# A nanobody against a SnoaL-like protein from Actinomycetes

This site posed a problem of mixed chemistry. The target, a SnoaL-like domain-containing protein from Actinomycetes, presented largely nonpolar strands beside a helix that combined hydrophobic and charged side chains. A binder had to cover the greasy surface without burying unpaired charges. All structures and effects on binding described here were computed, and none was tested experimentally.

Target sequence: MTITDIPTELHFEVELFYARQQHLLDGGDIPGFTAAFTEDAVFAVRPAALLTGRQAIGEAMSGLVARFAADGITRHHWFGMRHLTHTADGALRVVYYAMVSHTAADGSVTREPSSVVVDELVRAGDGGLLVASRTITPDTVPG

Starting nanobody sequence: EVQLVESGGGLVQAGGSLRLSCVASGIKGGIVNMAWYRQPPGNERDWVATIWSKTPNYADSVKGRFTVSRDNAKNTLYLQMNSLEPEDTATYYCWDFGLNIWGQGTLVTVSS

The two are predicted to dock like this:
Amino acid sequence: MTITDIPTELHFEVELFYARQQHLLDGGDIPGFTAAFTEDAVFAVRPAALLTGRQAIGEAMSGLVARFAADGITRHHWFGMRHLTHTADGALRVVYYAMVSHTAADGSVTREPSSVVVDELVRAGDGGLLVASRTITPDTVPG
Amino acid sequence: EVQLVESGGGLVQAGGSLRLSCVASGIKGGIVNMAWYRQPPGNERDWVATIWSKTPNYADSVKGRFTVSRDNAKNTLYLQMNSLEPEDTATYYCWDFGLNIWGQGTLVTVSS
């Protein structure tokens, strides 16, 4: 079934969007990172961390950046295996795998648990992509 | 390394109150984004409350009865539980979102 395939140009646009957004976050540009979300965006980490709106997302990310800076930890986000589909309401649904590496001051490397992420992307008035929702589900279950 | 240790659980009569503590060690930058979960006997862990940045969020079943707070000078997360019901019986765990680490849990038993 290929009649609803996502065009190659859209795949490329999405790849550039994610690369830009995550380089902004990893470089500490929280305003740049949050500008890639809609004003009322939902950011969730299952099973139950939930933020609504750019301001809340920015404050939470600023807190994490400050925490890891104080601990001397460098974080890089690694997103891959993006699967794109159109939603019934015209948004773009992106399912992908995410890992975040932690490099300590002594050079040792650890990672946060890997996750499956589901984003819904929409178009801004200027045609650029924005994240309307991001839902992160870590692969591990506590217990 | 970072460790989380919960305390304050116990046996309480319905209508009573308890305050749980979760002490974090090994953190230089303070606790920022933390949550409480609970696991009723024989069930999966259920979300109870999150404090993310400055904003607390609560599961509907505990809204108005439970309050999450933190004291960064002590690296401690709190859960104040009022008007306890038998359905609140569970092992309560704290969770650090950024590191995905859990404490060992503290048992709360609410008798009718």

Residues were numbered sequentially along each chain, without an antibody numbering scheme. Every swap was in the binder, and each mutant was built on and compared with the template, the best design up to that point.

## The helix from G63 to D71

The first mutant changed G to F at position 29 in CDR1, where the glycine backbone hydrogen-bonded to target D71. If this swap were made, binding would probably be compromised. The mutant had no reliably modeled binding mode, so its contacts could not be read. The loop may have needed glycine's flexibility or small size.

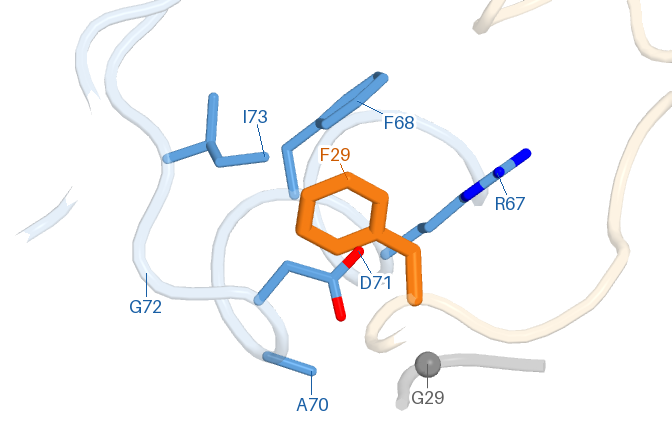
G to F at position 29, overlaid on the earlier design's pose near target A70 and D71, with the old side chain gray, the new one orange and target residues blue. Only one of the repeated predictions is pictured each time, with dashes for its possible hydrogen bonds; some don't hold up in repeat predictions, and the text doesn't count them.

The next mutant combined V to S at position 32 with G to P at position 98. V32 had rested on target G63, while G98 in CDR3 only grazed target L64 and E112. Should the binder carry both, its affinity was predicted to rise. S32 stayed on G63, and P98 packed against target L64 and F68, plausibly filling space that glycine had left empty. Neither swap was tested alone here, and the pair became the template.

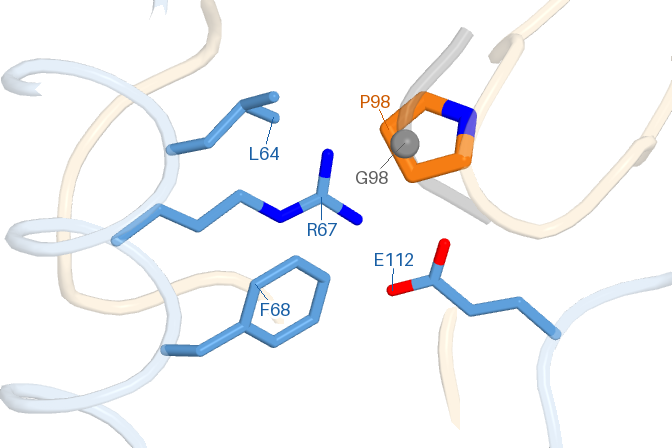
G to P at position 98, beside target L64, R67, F68 and E112.

## Where the strands meet the helix

Four swaps followed: G to H at position 26, W to Y at 52, N to V at 57 and N to W at 100. G26 had brushed target D71, W52 had lain among target F43, V45, A49, L51, A60 and M61, N57 had touched target L50, and N100 target P113. The predicted effect on binding was neutral. The binder shifted, H26 and V57 found no lasting partner, and Y52 kept only L51 and A60. W100 added target P47 and P138 and a hydrogen bond to T140, so gains may have offset losses. The template was retained.

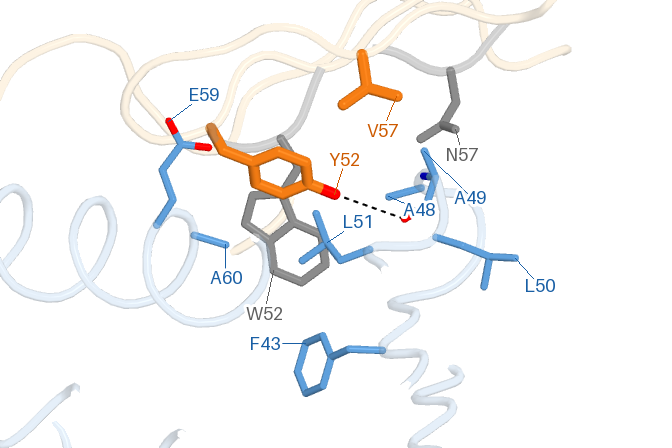
W to Y at position 52 and N to V at 57, near target F43, A49, L50, L51 and A60.

Next came N to F at position 33, a CDR1 residue with no consistent target contact. The computed outcome was a large stabilization of the complex. F33 packed on target V45 and A49, while binder S32 and W52 both gained contact with target L64. An aromatic ring probably suited this nonpolar patch much better than an amide, which is costly to bury without partners. This single swap was carried forward.

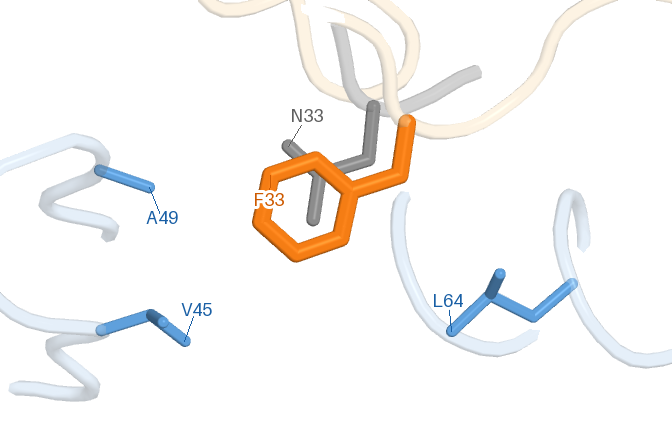
N to F at position 33, with target V45, A49 and L64.

## The strand edge at L50 and the surface around F68

One mutant paired N to I at position 57 with L to Y at position 99. N57 now lay against target A49 and L50 and hydrogen-bonded to the L50 backbone, while L99 touched target F68. If these swaps were made, binding would probably be weakened. I57 contacted target A48 and A49 but could not supply the side-chain hydrogen bond. Y99 reached target R67 and bonded to D71, yet binder S32 came away from the helix. Either loss could have outweighed the new bond.

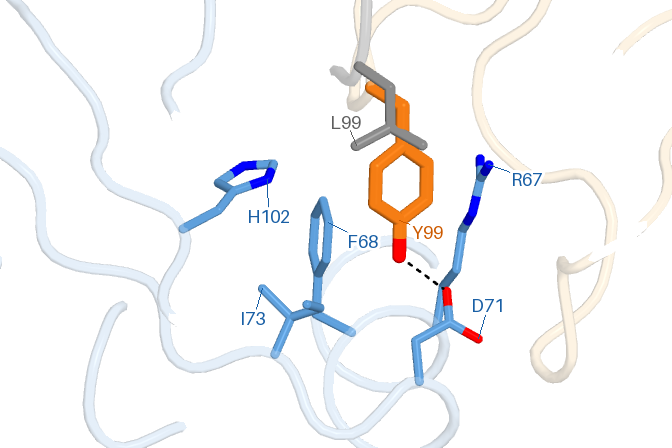
L to Y at position 99, near target R67, F68 and D71.

Another combined N to Q at position 57, D to Y at 96, P to L at 98 and L to I at 99. N57 had held the target's L50 backbone, D96 had formed a salt bridge with target R67, and P98 and L99 had covered target F68, with P98 also on E112. Should the binder carry all four, its affinity was expected to fall steeply. Modeling gave no dependable placement. Removing the charge that paired with R67 was one plausible cause among several.

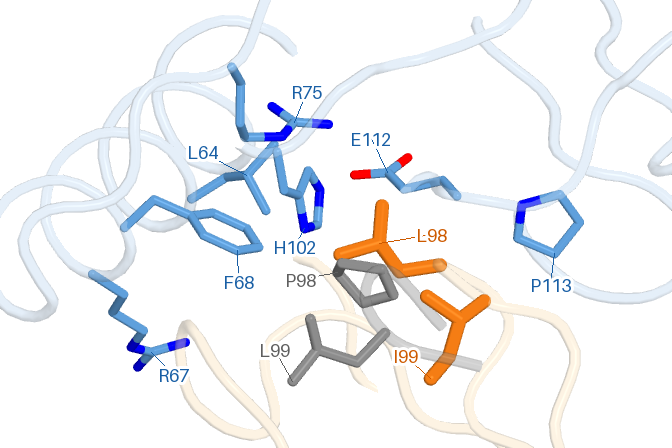
P to L at position 98 and L to I at 99, near target L64, R67, F68 and E112.

## The helix face from E59 to L64

S to V at position 32 restored the original residue, replacing a serine that lay on target G63 and L64. The modeled effect on binding was neutral. Valine kept those contacts and added target R67, suggesting that either small side chain fitted. The template kept serine.

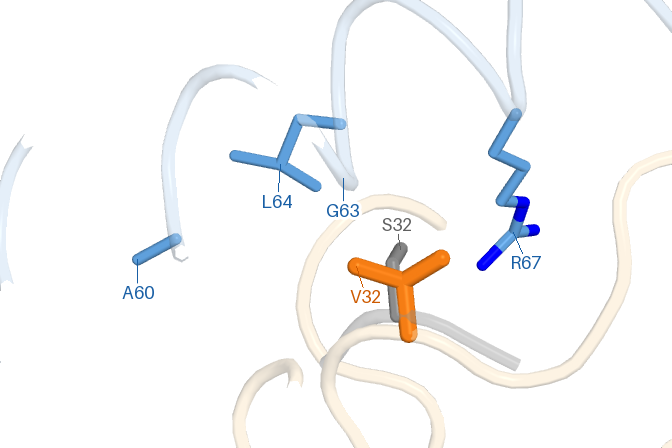
S to V at position 32, facing target A60, G63, L64 and R67.

The following mutant changed S to E at position 32, T to Y at 50, W to N at 52 and N to F at 57. S32 had sat on the helix, T50 and N57 had bonded to the backbones of target A48 and L50, and W52 had filled the nonpolar pocket between target F43 and L64. The predicted outcome was a severely destabilized complex. The binder moved, E32 touched only target A60, and the aromatics at 50 and 57 lacked the former hydrogen bonds. N52 bonded to the L50 backbone and touched L51 but left most of the pocket empty, which likely contributed.

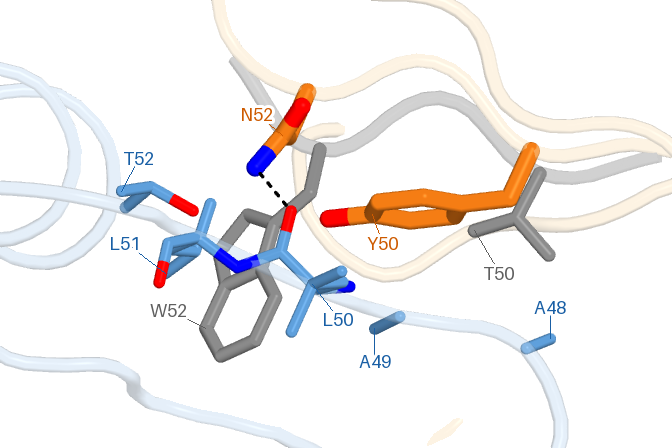
W to N at position 52 and T to Y at 50, near target A48, A49, L50 and L51, with the old binder overlaid on the new pose.

S to N at position 53 was then paired with N to Q at position 100. S53 had bonded to the backbone of target E59, and N100 had touched target P113. If both were made, binding would probably suffer. Both interactions survived, with added packing on E59 and a hydrogen bond from Q100 to target T140, so the contacts did not explain the decline.

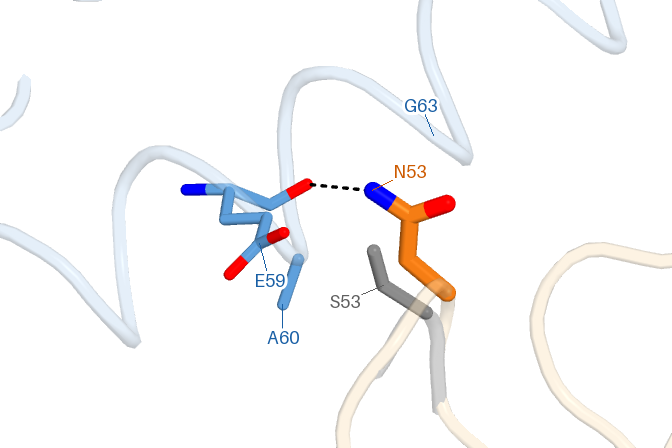
S to N at position 53, beside target E59, A60 and G63.

Another mutant carried W to F at position 52, S to G at 53, F to Y at 97 and N to D at 100. W52 had occupied the pocket, S53 had bonded to target E59, F97 had lain on target V45 and P138, and N100 on target P113. Should the binder carry this set, its affinity was predicted to increase. F52 kept the pocket contacts except V45, G53 only skimmed the helix, and Y97 and D100 kept their predecessors' partners. Smaller residues at 52 and 53 may have eased the fit, though no swap was isolated. All four entered the template.

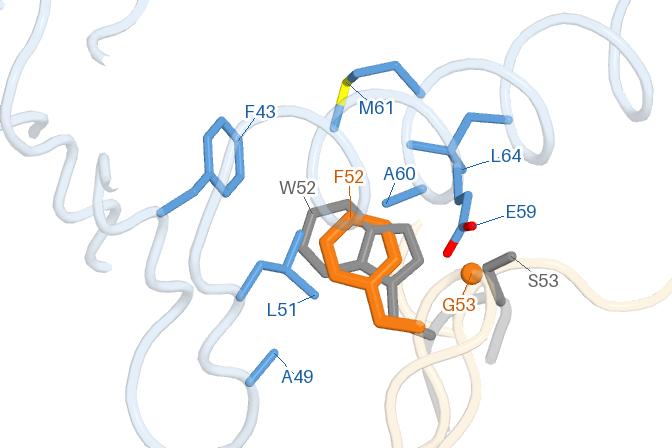
W to F at position 52 and S to G at 53, among target F43, A49, L51, E59, A60, M61 and L64.

## The pocket and the surfaces around R67

P to S at position 98 replaced a ring that touched target F68 and E112. The computed effect on binding was neutral. Serine kept both contacts, so proline's rigidity appeared unnecessary here. Proline stayed in the template.

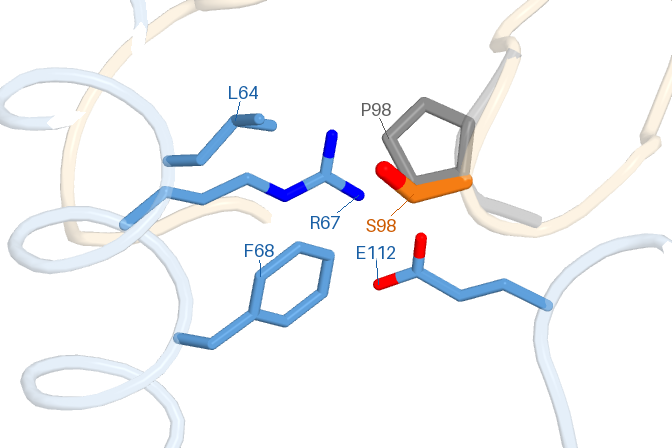
P to S at position 98, near target L64, R67, F68 and E112.

The next swaps were G to P at position 30, F to M at 52, G to F at 53 and D to E at 100. G30 had grazed target R67, F52 had filled the pocket, G53 had skimmed target E59 and A60, and D100 had touched target P113. The modeled outcome was strong destabilization. P30 met target A66 and R67, and E100 stayed on P113. M52 retained only target L51 and A60, while F53 lay across the helix. A bulky neighbor and a poorly filled pocket may have acted together, since Y52 had made similarly sparse contacts in a neutral mutant.

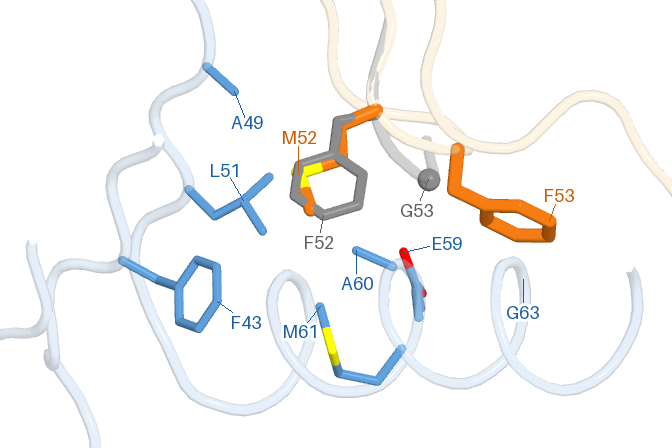
F to M at position 52 and G to F at 53, near target F43, L51, E59, A60 and G63.

S to R at position 32 came with D to S at position 96. S32 now touched target G63, L64 and R67, and D96 paired with R67. If these were made, binding would probably be badly compromised. R32 added a hydrogen bond to the G63 backbone, but S96 lost touch with the target, and binder Y37, W95 and W102 left target P142. Placing a positive charge beside R67 while removing its acidic partner was probably unfavorable.

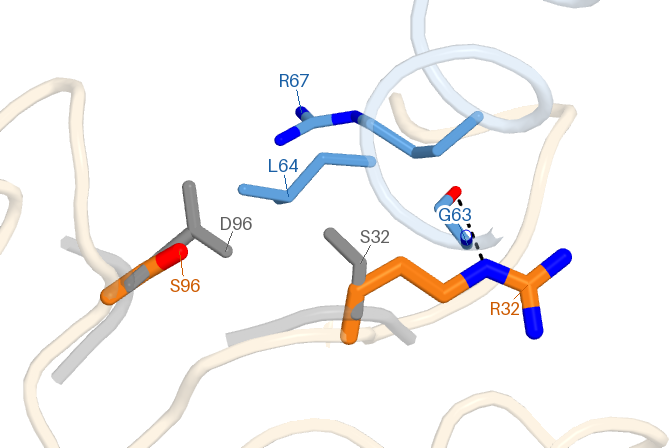
S to R at position 32 and D to S at 96, with target G63, L64 and R67.

## The rim at P138, P142 and D71

G to P at position 30 returned, this time with Y to N at position 97. G30 had lightly touched target R67, and Y97 had covered target V45 and P138. Should the binder carry this pair, its affinity was expected to hold steady. P30 again met target A66 and R67, while N97 scarcely reached V45. Either the changes offset each other or both positions were tolerant. The pair was not kept.

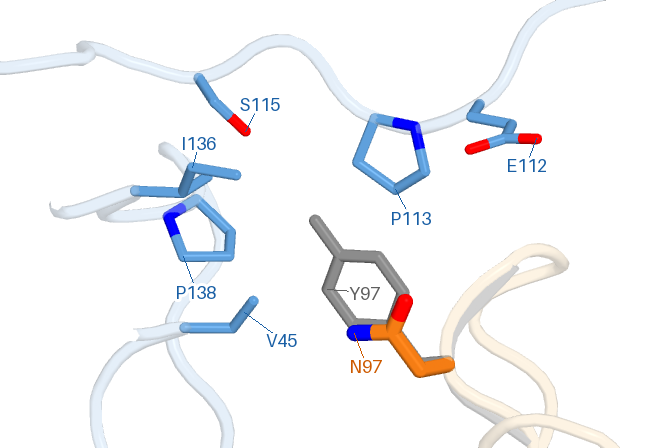
Y to N at position 97, near target V45, P113, I136 and P138.

K to V at position 28 was combined with W to L at position 95. K28 had touched target A70 and bonded to D71 through its backbone, and W95 had rested on target P142. The predicted effect on binding was neutral. V28 preserved both interactions, consistent with a bond that needed no particular side chain. L95 lost P142 at little apparent cost, and the template stood.

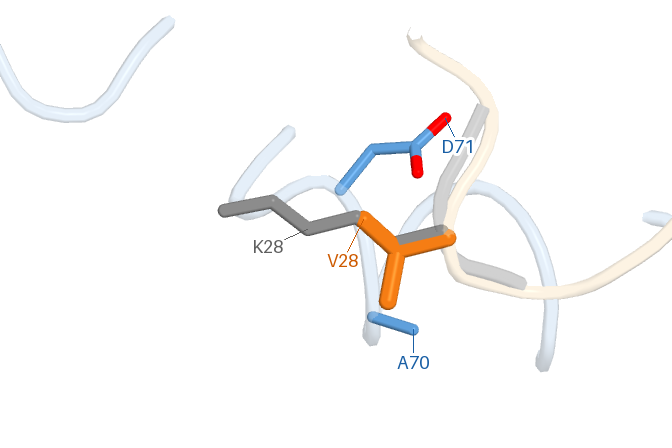
K to V at position 28, beside target A70 and D71.

## The whole interface

The best design was the mutant that introduced F52, G53, Y97 and D100, on top of S32, P98 and F33. Its interface was modeled with confidence, and it was predicted to bind far better than the starting nanobody.

Final sequence: EVQLVESGGGLVQAGGSLRLSCVASGIKGGISFMAWYRQPPGNERDWVATIFGKTPNYADSVKGRFTVSRDNAKNTLYLQMNSLEPEDTATYYCWDYPLDIWGQGTLVTVSS

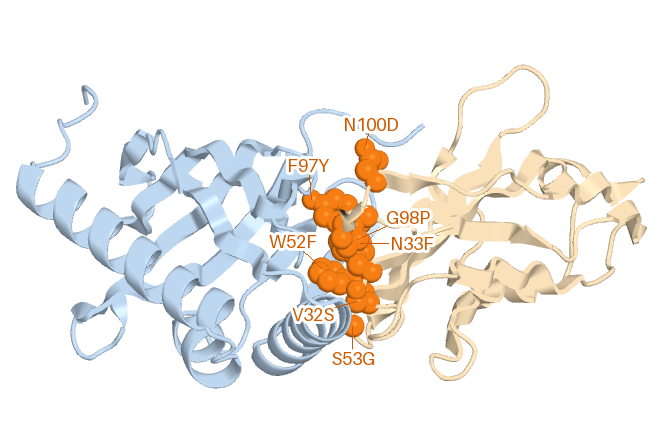
The final complex, with the target pale blue, the binder pale orange and side chains that differ from the start as orange spheres.

The predictions favored aromatic cover for the target's nonpolar center. The clearest case was phenylalanine at binder position 33, over target V45 and A49. Beside it, they favored phenylalanine or tryptophan at 52, in the pocket formed by target F43, A49, L51, A60, M61 and L64. Along the helix they favored small residues: glycine at 29, serine or valine at 32, and glycine or serine at 53. Proline or serine at 98, with leucine at 99, covered target F68.

The favored designs also kept binder D96 paired with target R67, and T50 and N57 bonded to the target's strand backbone, although these were only ever changed alongside other swaps. Binder positions 28, 95 and 97 appeared more forgiving. The changes to avoid were bulk at 29 or 53, charge at 32, a nonaromatic residue at 52 and loss of the acid at 96, with only the swap at 29 tested alone. Extra hydrogen bonds at the rim were no guarantee of better predicted binding.